Researcher: The target is an MliC family protein from Paracoccaceae: MKRTISSAILLALSSSAALADTSLSVGLQLVDAQLTTSTYACGEIPSIEVRYVLSGAESLALVPVEDEQRIFVQVVAASGARYVSGQYEWWVKGEDGMLTDLIAEDRLMTCEAES

The starting binder is this nanobody: ELQLVESGGGLVQAGGSLTVSCAASGSTFGIISMGWSRQAPGKERELVAEIRVSGRTNYADTVKGRFTISRDNAKNTLYLQMNSLKPEDTAMYYCAAKAWDPRGDDEYTYWGQGTQVTVSG

Predicted structure:
């Protein structure tokens, strides 16, 4: 009978993961997803692009905040579409939108869709 | 709170030109549109020009090609340049602003006191 086994493979999986400066990638497979890009003019600020991902009942918005892309998740709203990411809220209705910092109670951008 | 104060109205001859100004004081964050409305005696108030946060403009047919709305964000000032003026343009001219409100009606809710424009006669 074999027993060799083990010789195998003592993989010294030395995970020398640095405690900082690490990156993680997460892949999601969304069924029947649709990606739509809208460009917004926000007063005197250069135009921003917001990307919307819709998959069944799930809806995400990728919104730049302070030159960083953030993932916003759609939440319940009385009207229009309301998205949140941490302390930030992106709320759109018709062609108009507002980015708000809910903790600072600060309106960051007032926007109108260009296309 | 946003306050709007118009100036520059006066008497002008038909065919002449006039610029009216609207100084905004207070914060303009959340304003999605600003505009000019006019009201002549015995008539209903009429929106004649508007400028949206994107810079897109709209005009009433009665002034299109003669009136130009513009905005100087550094001075917080809205302008209406009126050319080829007609006696029918005689009215009180009001500056107005519309705030973002996803829960309510998107209507003009900020108004100035108006400036009188009188064209020959």
């Amino acid at each position: 009978m074999k027993r060799t086994i083990s010789s195998a493979i003592l993989l010294a999986l030395s995970s020398s993961a640095a405690l900082a400066d690490t990156s993680l990638s997460v892949g999601l497979q969304l069924v029947d997803a649709q990606l739509t890009t809208s460009t917004y003019a926000c007063g005197e600020i250069p135009s921003i692009e917001v990307r919307y991902v819709l998959s069944g009942a799930e809806s995400l918005a990728l919104v730049p905040v302070e030159d960083e892309q953030r993932i916003f998740v759609q939440v319940v709203a009385a009207s229009g579409a309301r998205y949140v990411s941490g302390q930030y809220e992106w709320w759109v209705k018709g062609e108009d939108g507002m980015l708000t910092d809910l903790i600072a109670e600060d309106r960051l951008m007032t926007c109108e869709a260009e296309s | 709170e946003l306050q709007l104060v118009e100036s520059g109205g006066g008497l002008v001859q038909a065919g002449g030109s006039l610029t009216v100004s609207c100084a905004a004081s207070g914060s303009t964050f959340g304003i999605i549109s600003m505009g000019w409305s006019r009201q002549a005696p015995g008539k209903e108030r009429e929106l004649v020009a508007e400028i949206r946060v994107s810079g897109r403009t709209n005009y009433a047919d009665t002034v299109k090609g003669r009136f130009t709305i513009s905005r100087d964000n550094a001075k917080n000032t809205l302008y209406l340049q009126m050319n080829s003026l007609k006696p029918e343009d005689t009215a009180m001219y009001y500056c107005a602003a519309k705030a973002w409100d996803p829960r309510g009606d998107d209507e003009y809710t900020y108004w100035g006191q108006g400036t009188q424009v009188t064209v020959s006669g």

Modeller: All structures and binding changes here are computed predictions, not measurements.

Researcher: Numbering sequentially along each chain, the binder's I32 in CDR1 rests against target D96. I'm worried I32Y might wreck predicted binding. Should I be?

Modeller: Yes, binding is predicted to worsen greatly, so the start remains the parent sequence, the best so far and the basis for the next swap. The tyrosine design has no reliable pose, but its ring may be too bulky for the space isoleucine fills.

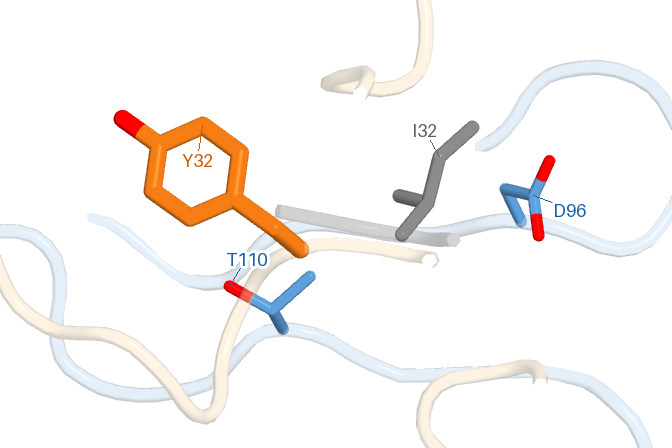
I32Y laid onto the parent's pose near target D96 and T110, with the old side chain gray, the new one orange and target residues blue. In every panel, a dashed line is a polar contact in that particular model; the text counts only contacts that most of the models share.

Researcher: Also in CDR1, G30 makes a backbone hydrogen bond to target T110. Is G30N a predicted upgrade or downgrade?

Modeller: A downgrade, so glycine stays. The new contacts are uncertain. Glycine allows backbone shapes that other residues find harder, and that freedom may help this bond form.

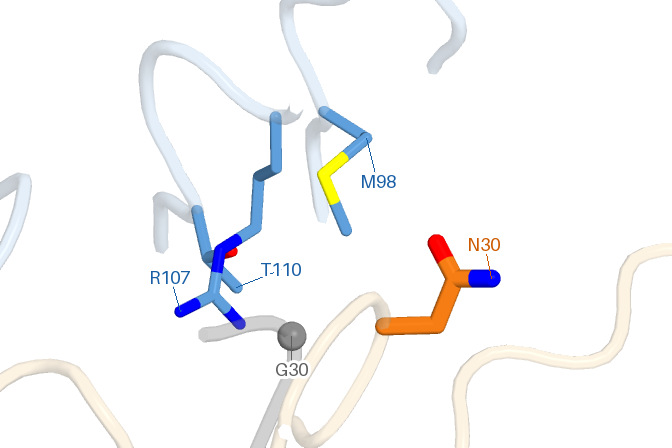
G30N with target M98, R107 and T110.

Researcher: G104 in CDR3 only grazes target K93. Does G104Q sacrifice modelled binding strength?

Modeller: Yes, predicted strength drops, and the parent sequence stands. This design can't be placed with confidence, and so faint an original contact doesn't explain the loss. Perhaps the loop needs glycine's flexibility.

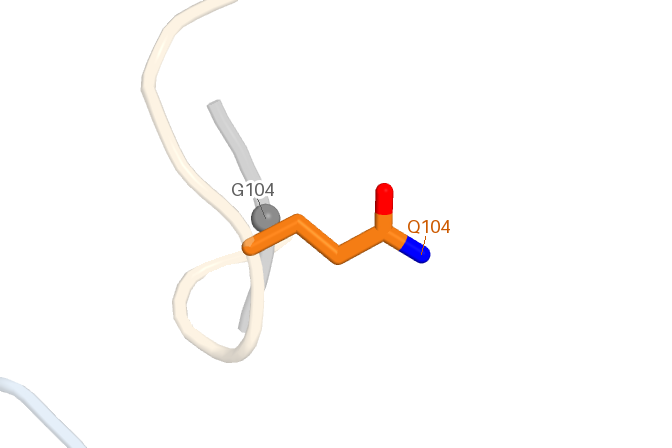
G104Q, with no target residue close enough to be drawn.

Researcher: Back to the binder's I32, against target D96. Might I32N be expected to bind more poorly?

Modeller: Yes, poorer binding is expected, so isoleucine stays. The pose is uncertain, but asparagine is polar and roughly similar in size, which suggests that isoleucine's nonpolar surface contributes.

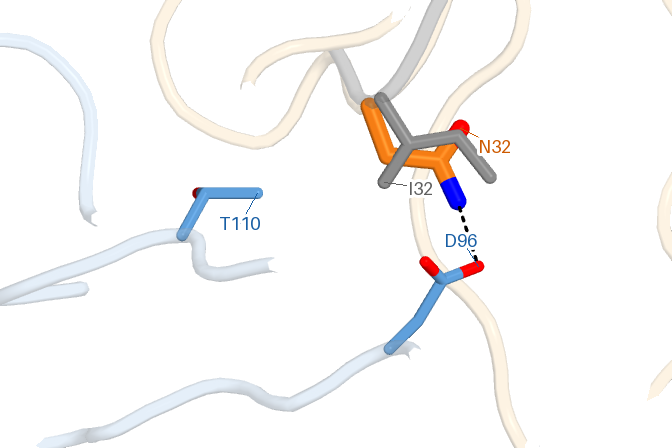
I32N with target D96 and T110.

Researcher: I32A shortens that same side chain beside target D96. Should I worry about it?

Modeller: Yes, binding is predicted to be far worse, and the swap is dropped. There is no dependable structure, though alanine probably leaves a gap. With tyrosine and alanine both costlier than asparagine, size seems especially important here.

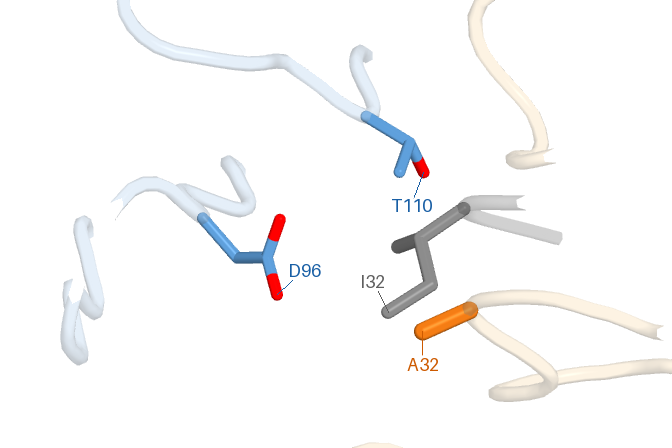
I32A with target D96 and T110.

Researcher: W100 in CDR3 lies across the target's strand residues W91, V92, K93, D96, G97 and M98. Is W100K an upgrade or a downgrade?

Modeller: A large predicted downgrade, leaving the parent sequence unchanged. Lysine's contacts can't be assigned reliably. A thin, charged chain is presumably a poor substitute for a broad ring covering this patch.

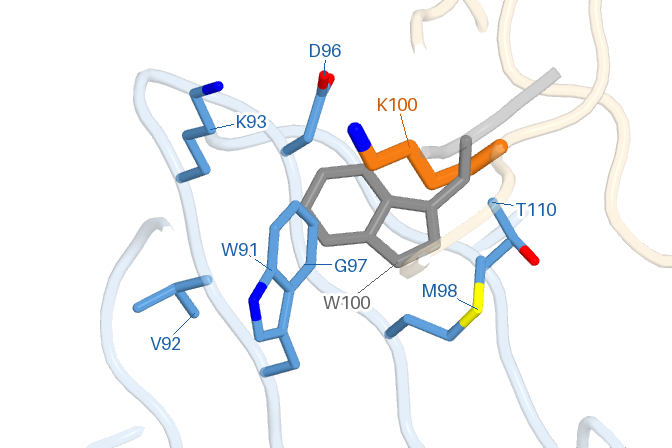
W100K with target W91, V92, K93, D96, G97, M98 and T110.

Researcher: Does W100R, replacing the same ring on that patch, sacrifice predicted strength?

Modeller: Yes, a great deal in the model, so it isn't kept. No trustworthy pose emerges. Arginine has a flat end and could in principle pair with target D96, but burying its charge probably costs more than that would repay.

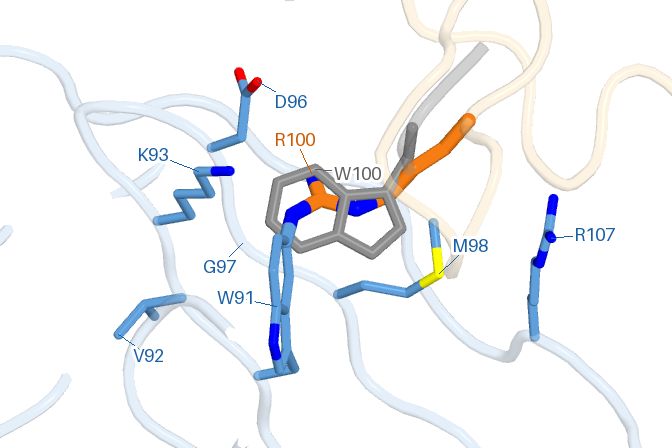
W100R with target W91, V92, K93, D96, G97, M98 and R107.

Researcher: S54 in CDR2 sits against target E112 and hydrogen-bonds to it through both side chain and backbone. Might S54W be expected to bind more poorly?

Modeller: Yes, much poorer binding is expected, and serine stays. The geometry is unresolved, but tryptophan removes the hydroxyl and probably crowds a tight spot.

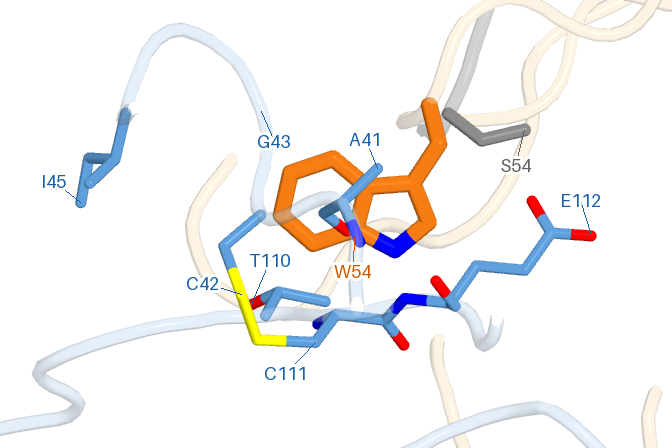
S54W laid onto the parent's pose, with target A41, C42, G43, T110, C111 and E112.

Researcher: F29 in CDR1 just brushes target R107, L108 and T110. I'm worried F29K might wreck predicted binding. Should I be?

Modeller: No, it is predicted to enhance it, and this design becomes the parent sequence. K29 forms a salt bridge with target D106 and leans on target R107. Elsewhere, binder V53 gains contact with target T110, while binder S54 loses its backbone bond to target E112. The likely gain is a charge pair in place of an underused ring.

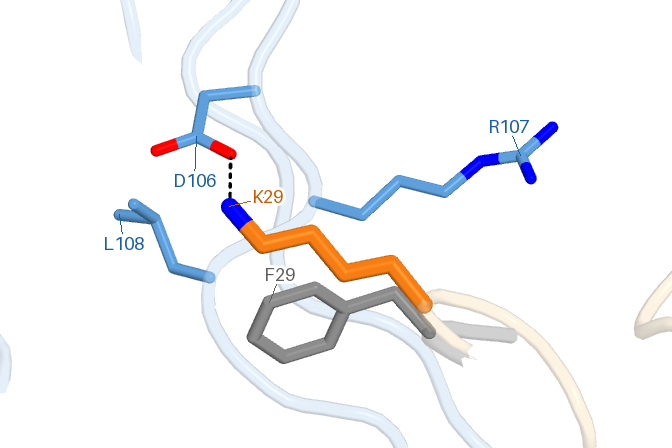
F29K with target D106, R107 and L108.

Researcher: On that new parent, binder W100 still covers target W91, V92, K93, D96, G97 and M98. Is W100F an upgrade or a downgrade?

Modeller: A predicted upgrade, so F100 joins K29 in the parent sequence. Phenylalanine touches the same residues, so the contacts alone don't explain it. The smaller, wholly nonpolar ring may settle more comfortably.

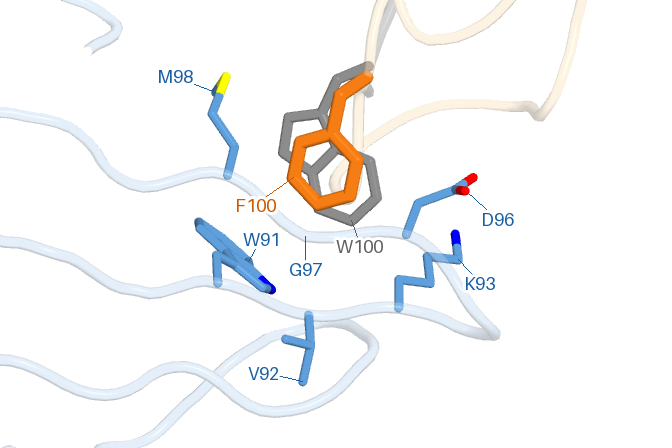
W100F with target W91, V92, K93, D96, G97 and M98.

Researcher: Does F100H, changing the ring on that same patch, sacrifice modelled strength?

Modeller: Yes, predicted strength falls sharply, and phenylalanine stays. The histidine design has no convincing placement. Its ring is smaller and more polar, so being aromatic seems insufficient without a broad hydrophobic face.

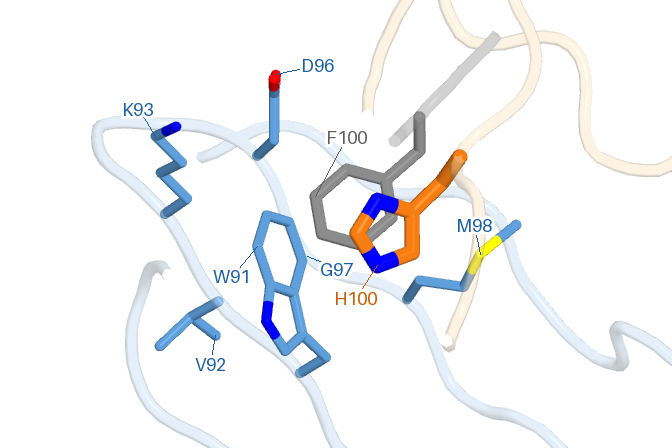
F100H with target W91, V92, K93, D96, G97 and M98.

Researcher: Binder S54 still touches target E112 and keeps its side-chain hydrogen bond there. Might S54K be expected to bind more poorly?

Modeller: Yes, far poorer binding is expected, so the parent sequence holds. I can't give reliable new contacts. Lysine complements glutamate's charge, but may be too long to fit, and the binder's R52 and R56 already pair with target E112.

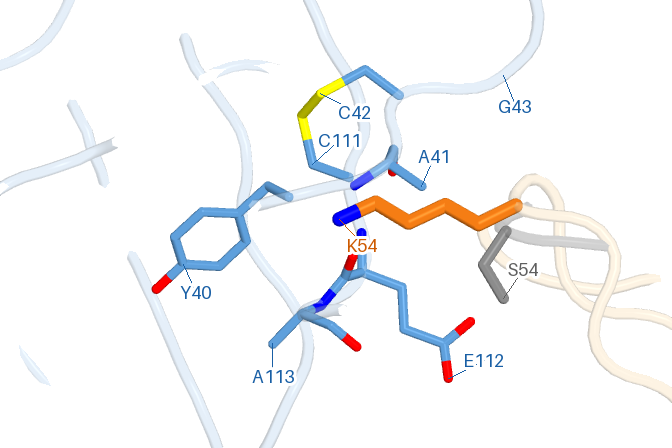
S54K laid onto the parent's pose, with target Y40, A41, C42, G43, C111, E112 and A113.

Researcher: F100L replaces the binder's ring over target W91 to K93 and D96 to M98. Is that cause for worry?

Modeller: Yes, binding is predicted to worsen, and F100 is retained. Leucine keeps target W91, D96 and M98 and reaches T110, but gives up V92, K93 and G97. Binder P102 gains contact with target M98 but loses its backbone bond to K93. Binder V53 also parts from target T110, and binder R103 from target W91. Leucine seems to supply the hydrophobicity without the flat shape that spans the patch.

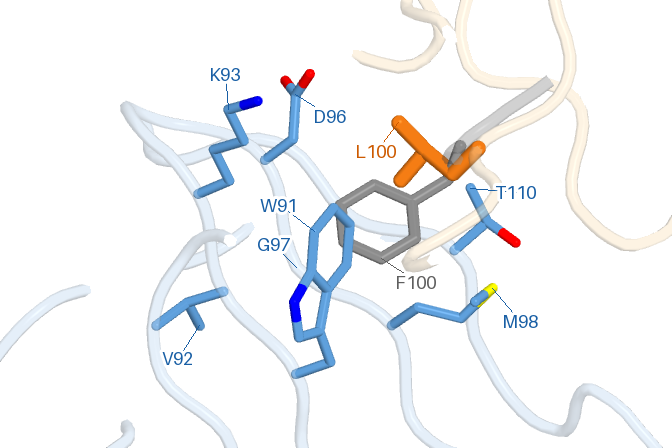
F100L with target W91, V92, K93, D96, G97, M98 and T110.

Researcher: V53 in CDR2 nestles against target T110 and C111. Is V53N an upgrade or a downgrade?

Modeller: A predicted downgrade, so valine stays. Asparagine only skims target T110 and E112, and the binder's framework N73 loses both its hydrogen bond and its packing with target E44. Valine's compact, nonpolar branch may help seat this whole side of the binder.

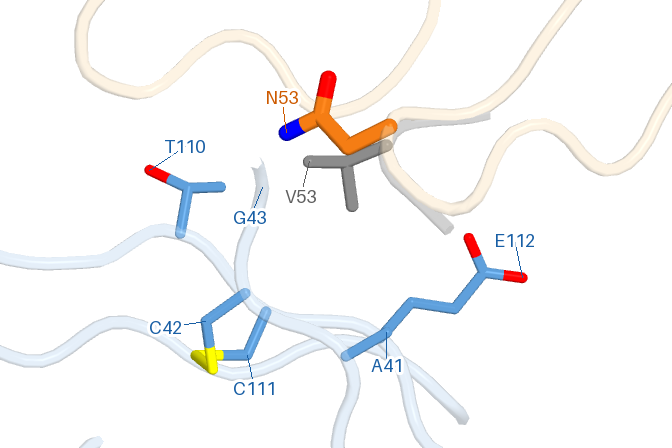
V53N with target A41, C42, G43, T110, C111 and E112.

Researcher: Does S54H, replacing the serine bonded to target E112, sacrifice predicted strength?

Modeller: Yes, the computed loss is large, and the swap is discarded. Histidine hydrogen-bonds to the backbone of target A41 and T110 and touches A41, C42 and E112. However, binder I32 loses target T110, and binder V53 loses target T110 and C111. The larger residue appears to make its own contacts by pushing its neighbours off theirs.

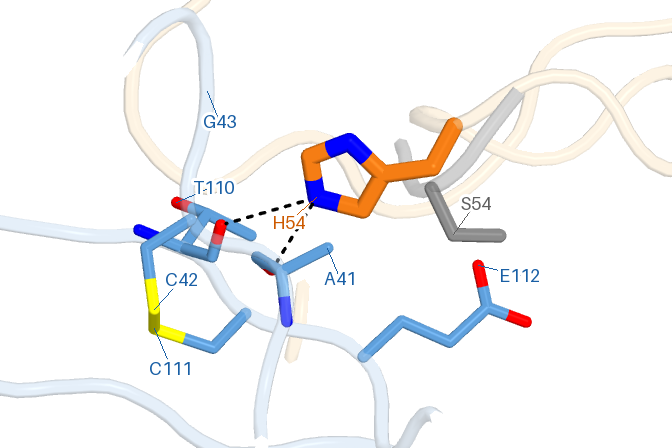
S54H with target A41, C42, G43, T110, C111 and E112.

Researcher: S54A removes just the hydroxyl that bonds to target E112. Might that design be expected to bind more poorly?

Modeller: Yes, poorer binding is expected, so serine remains. Alanine still touches target E112 but lacks the hydrogen bond, and binder V53 slips off target T110. The penalty is milder than for the bulky swaps, suggesting that small size and the hydroxyl both count.

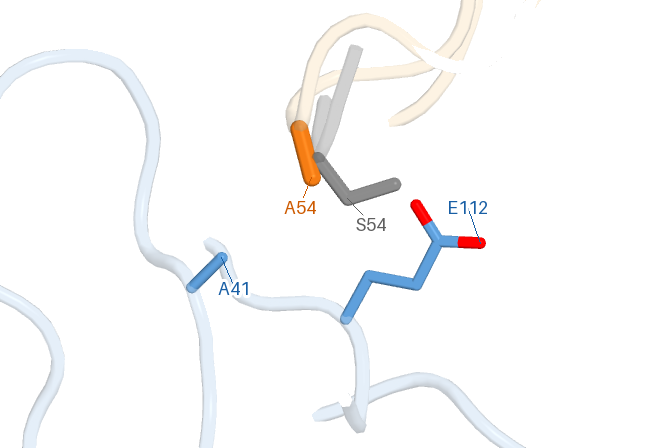
S54A with target A41 and E112.

Researcher: R103 in CDR3 lies against target W91. I'm worried R103L might wreck predicted binding. Should I be?

Modeller: No, binding is predicted to improve, and L103 enters the parent sequence. Leucine keeps target W91 and adds A78, although binder F100 loses contact with target K93. A nonpolar side chain probably suits the alanine and tryptophan surface better than a charged one.

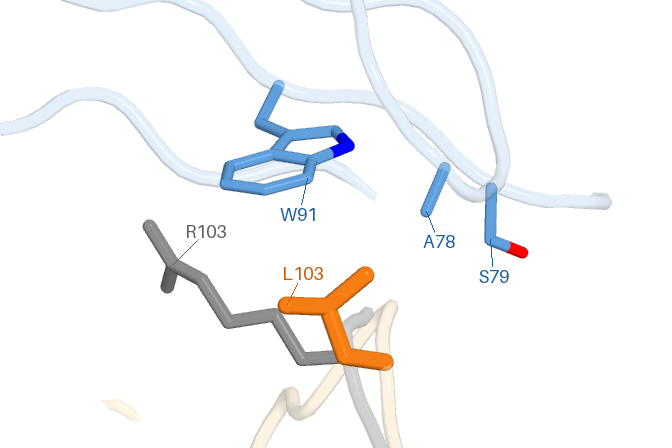
R103L with target A78, S79 and W91.

Researcher: Binder K29 pairs with target D106 and rests on R107. In this parent sequence, is K29F an upgrade or a downgrade?

Modeller: A large predicted downgrade, so lysine stays. Phenylalanine makes only glancing contact with target R107 and T110, and the salt bridge is gone. That supports the idea that the charge pair still matters alongside the CDR3 swaps.

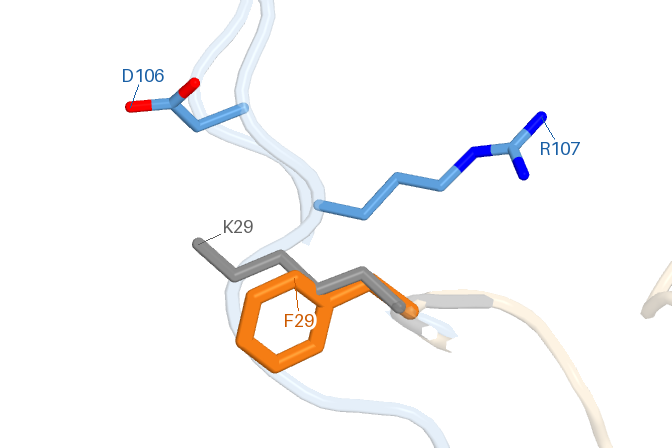
K29F with target D106 and R107.

Researcher: Which design comes out best overall?

Modeller: The one carrying F29K, W100F and R103L. It is predicted to bind far better than the start, with a confidently modelled interface. Its sequence is: ELQLVESGGGLVQAGGSLTVSCAASGSTKGIISMGWSRQAPGKERELVAEIRVSGRTNYADTVKGRFTISRDNAKNTLYLQMNSLKPEDTAMYYCAAKAFDPLGDDEYTYWGQGTQVTVSG

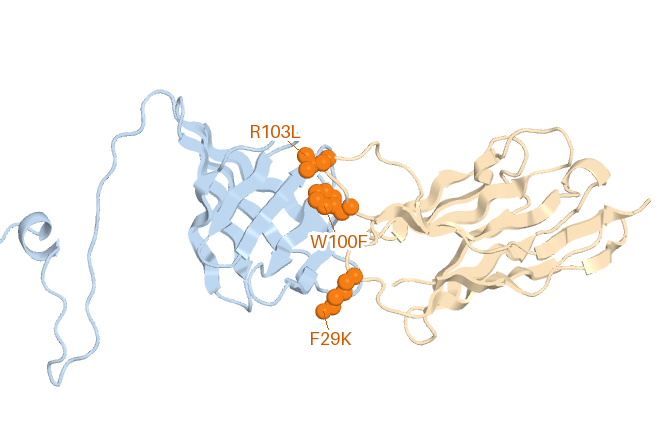
The whole final complex, with the target pale blue, the binder pale orange and the side chains changed by F29K, W100F and R103L as orange spheres.

Researcher: What does this target want from a binder?

Modeller: In CDR3, the predictions favor a hydrophobic aromatic ring at 100, best as phenylalanine, over target W91, V92, D96, G97 and M98. They favor leucine at 103 against target A78 and W91. Between these, binder P102 makes backbone bonds to target S79 and K93, though no swap tests it.

In CDR1, they favor lysine at 29 for target D106, glycine at 30, and a medium-sized nonpolar residue at 32 against target D96 and T110. In CDR2, they favor valine at 53 along target T110 to E112, and serine at 54 to hydrogen-bond with E112. Also untested are the modelled salt bridges from binder R52 and R56 to the target's acidic E95, D96 and E112, and the bond from binder N73 to target E44.

On the binder, the predictions argue against charged or polar side chains at 100, bulk at 54, a much larger or smaller residue at 32, a polar swap at 53, giving up the lysine at 29, and replacing the glycines at 30 and 104.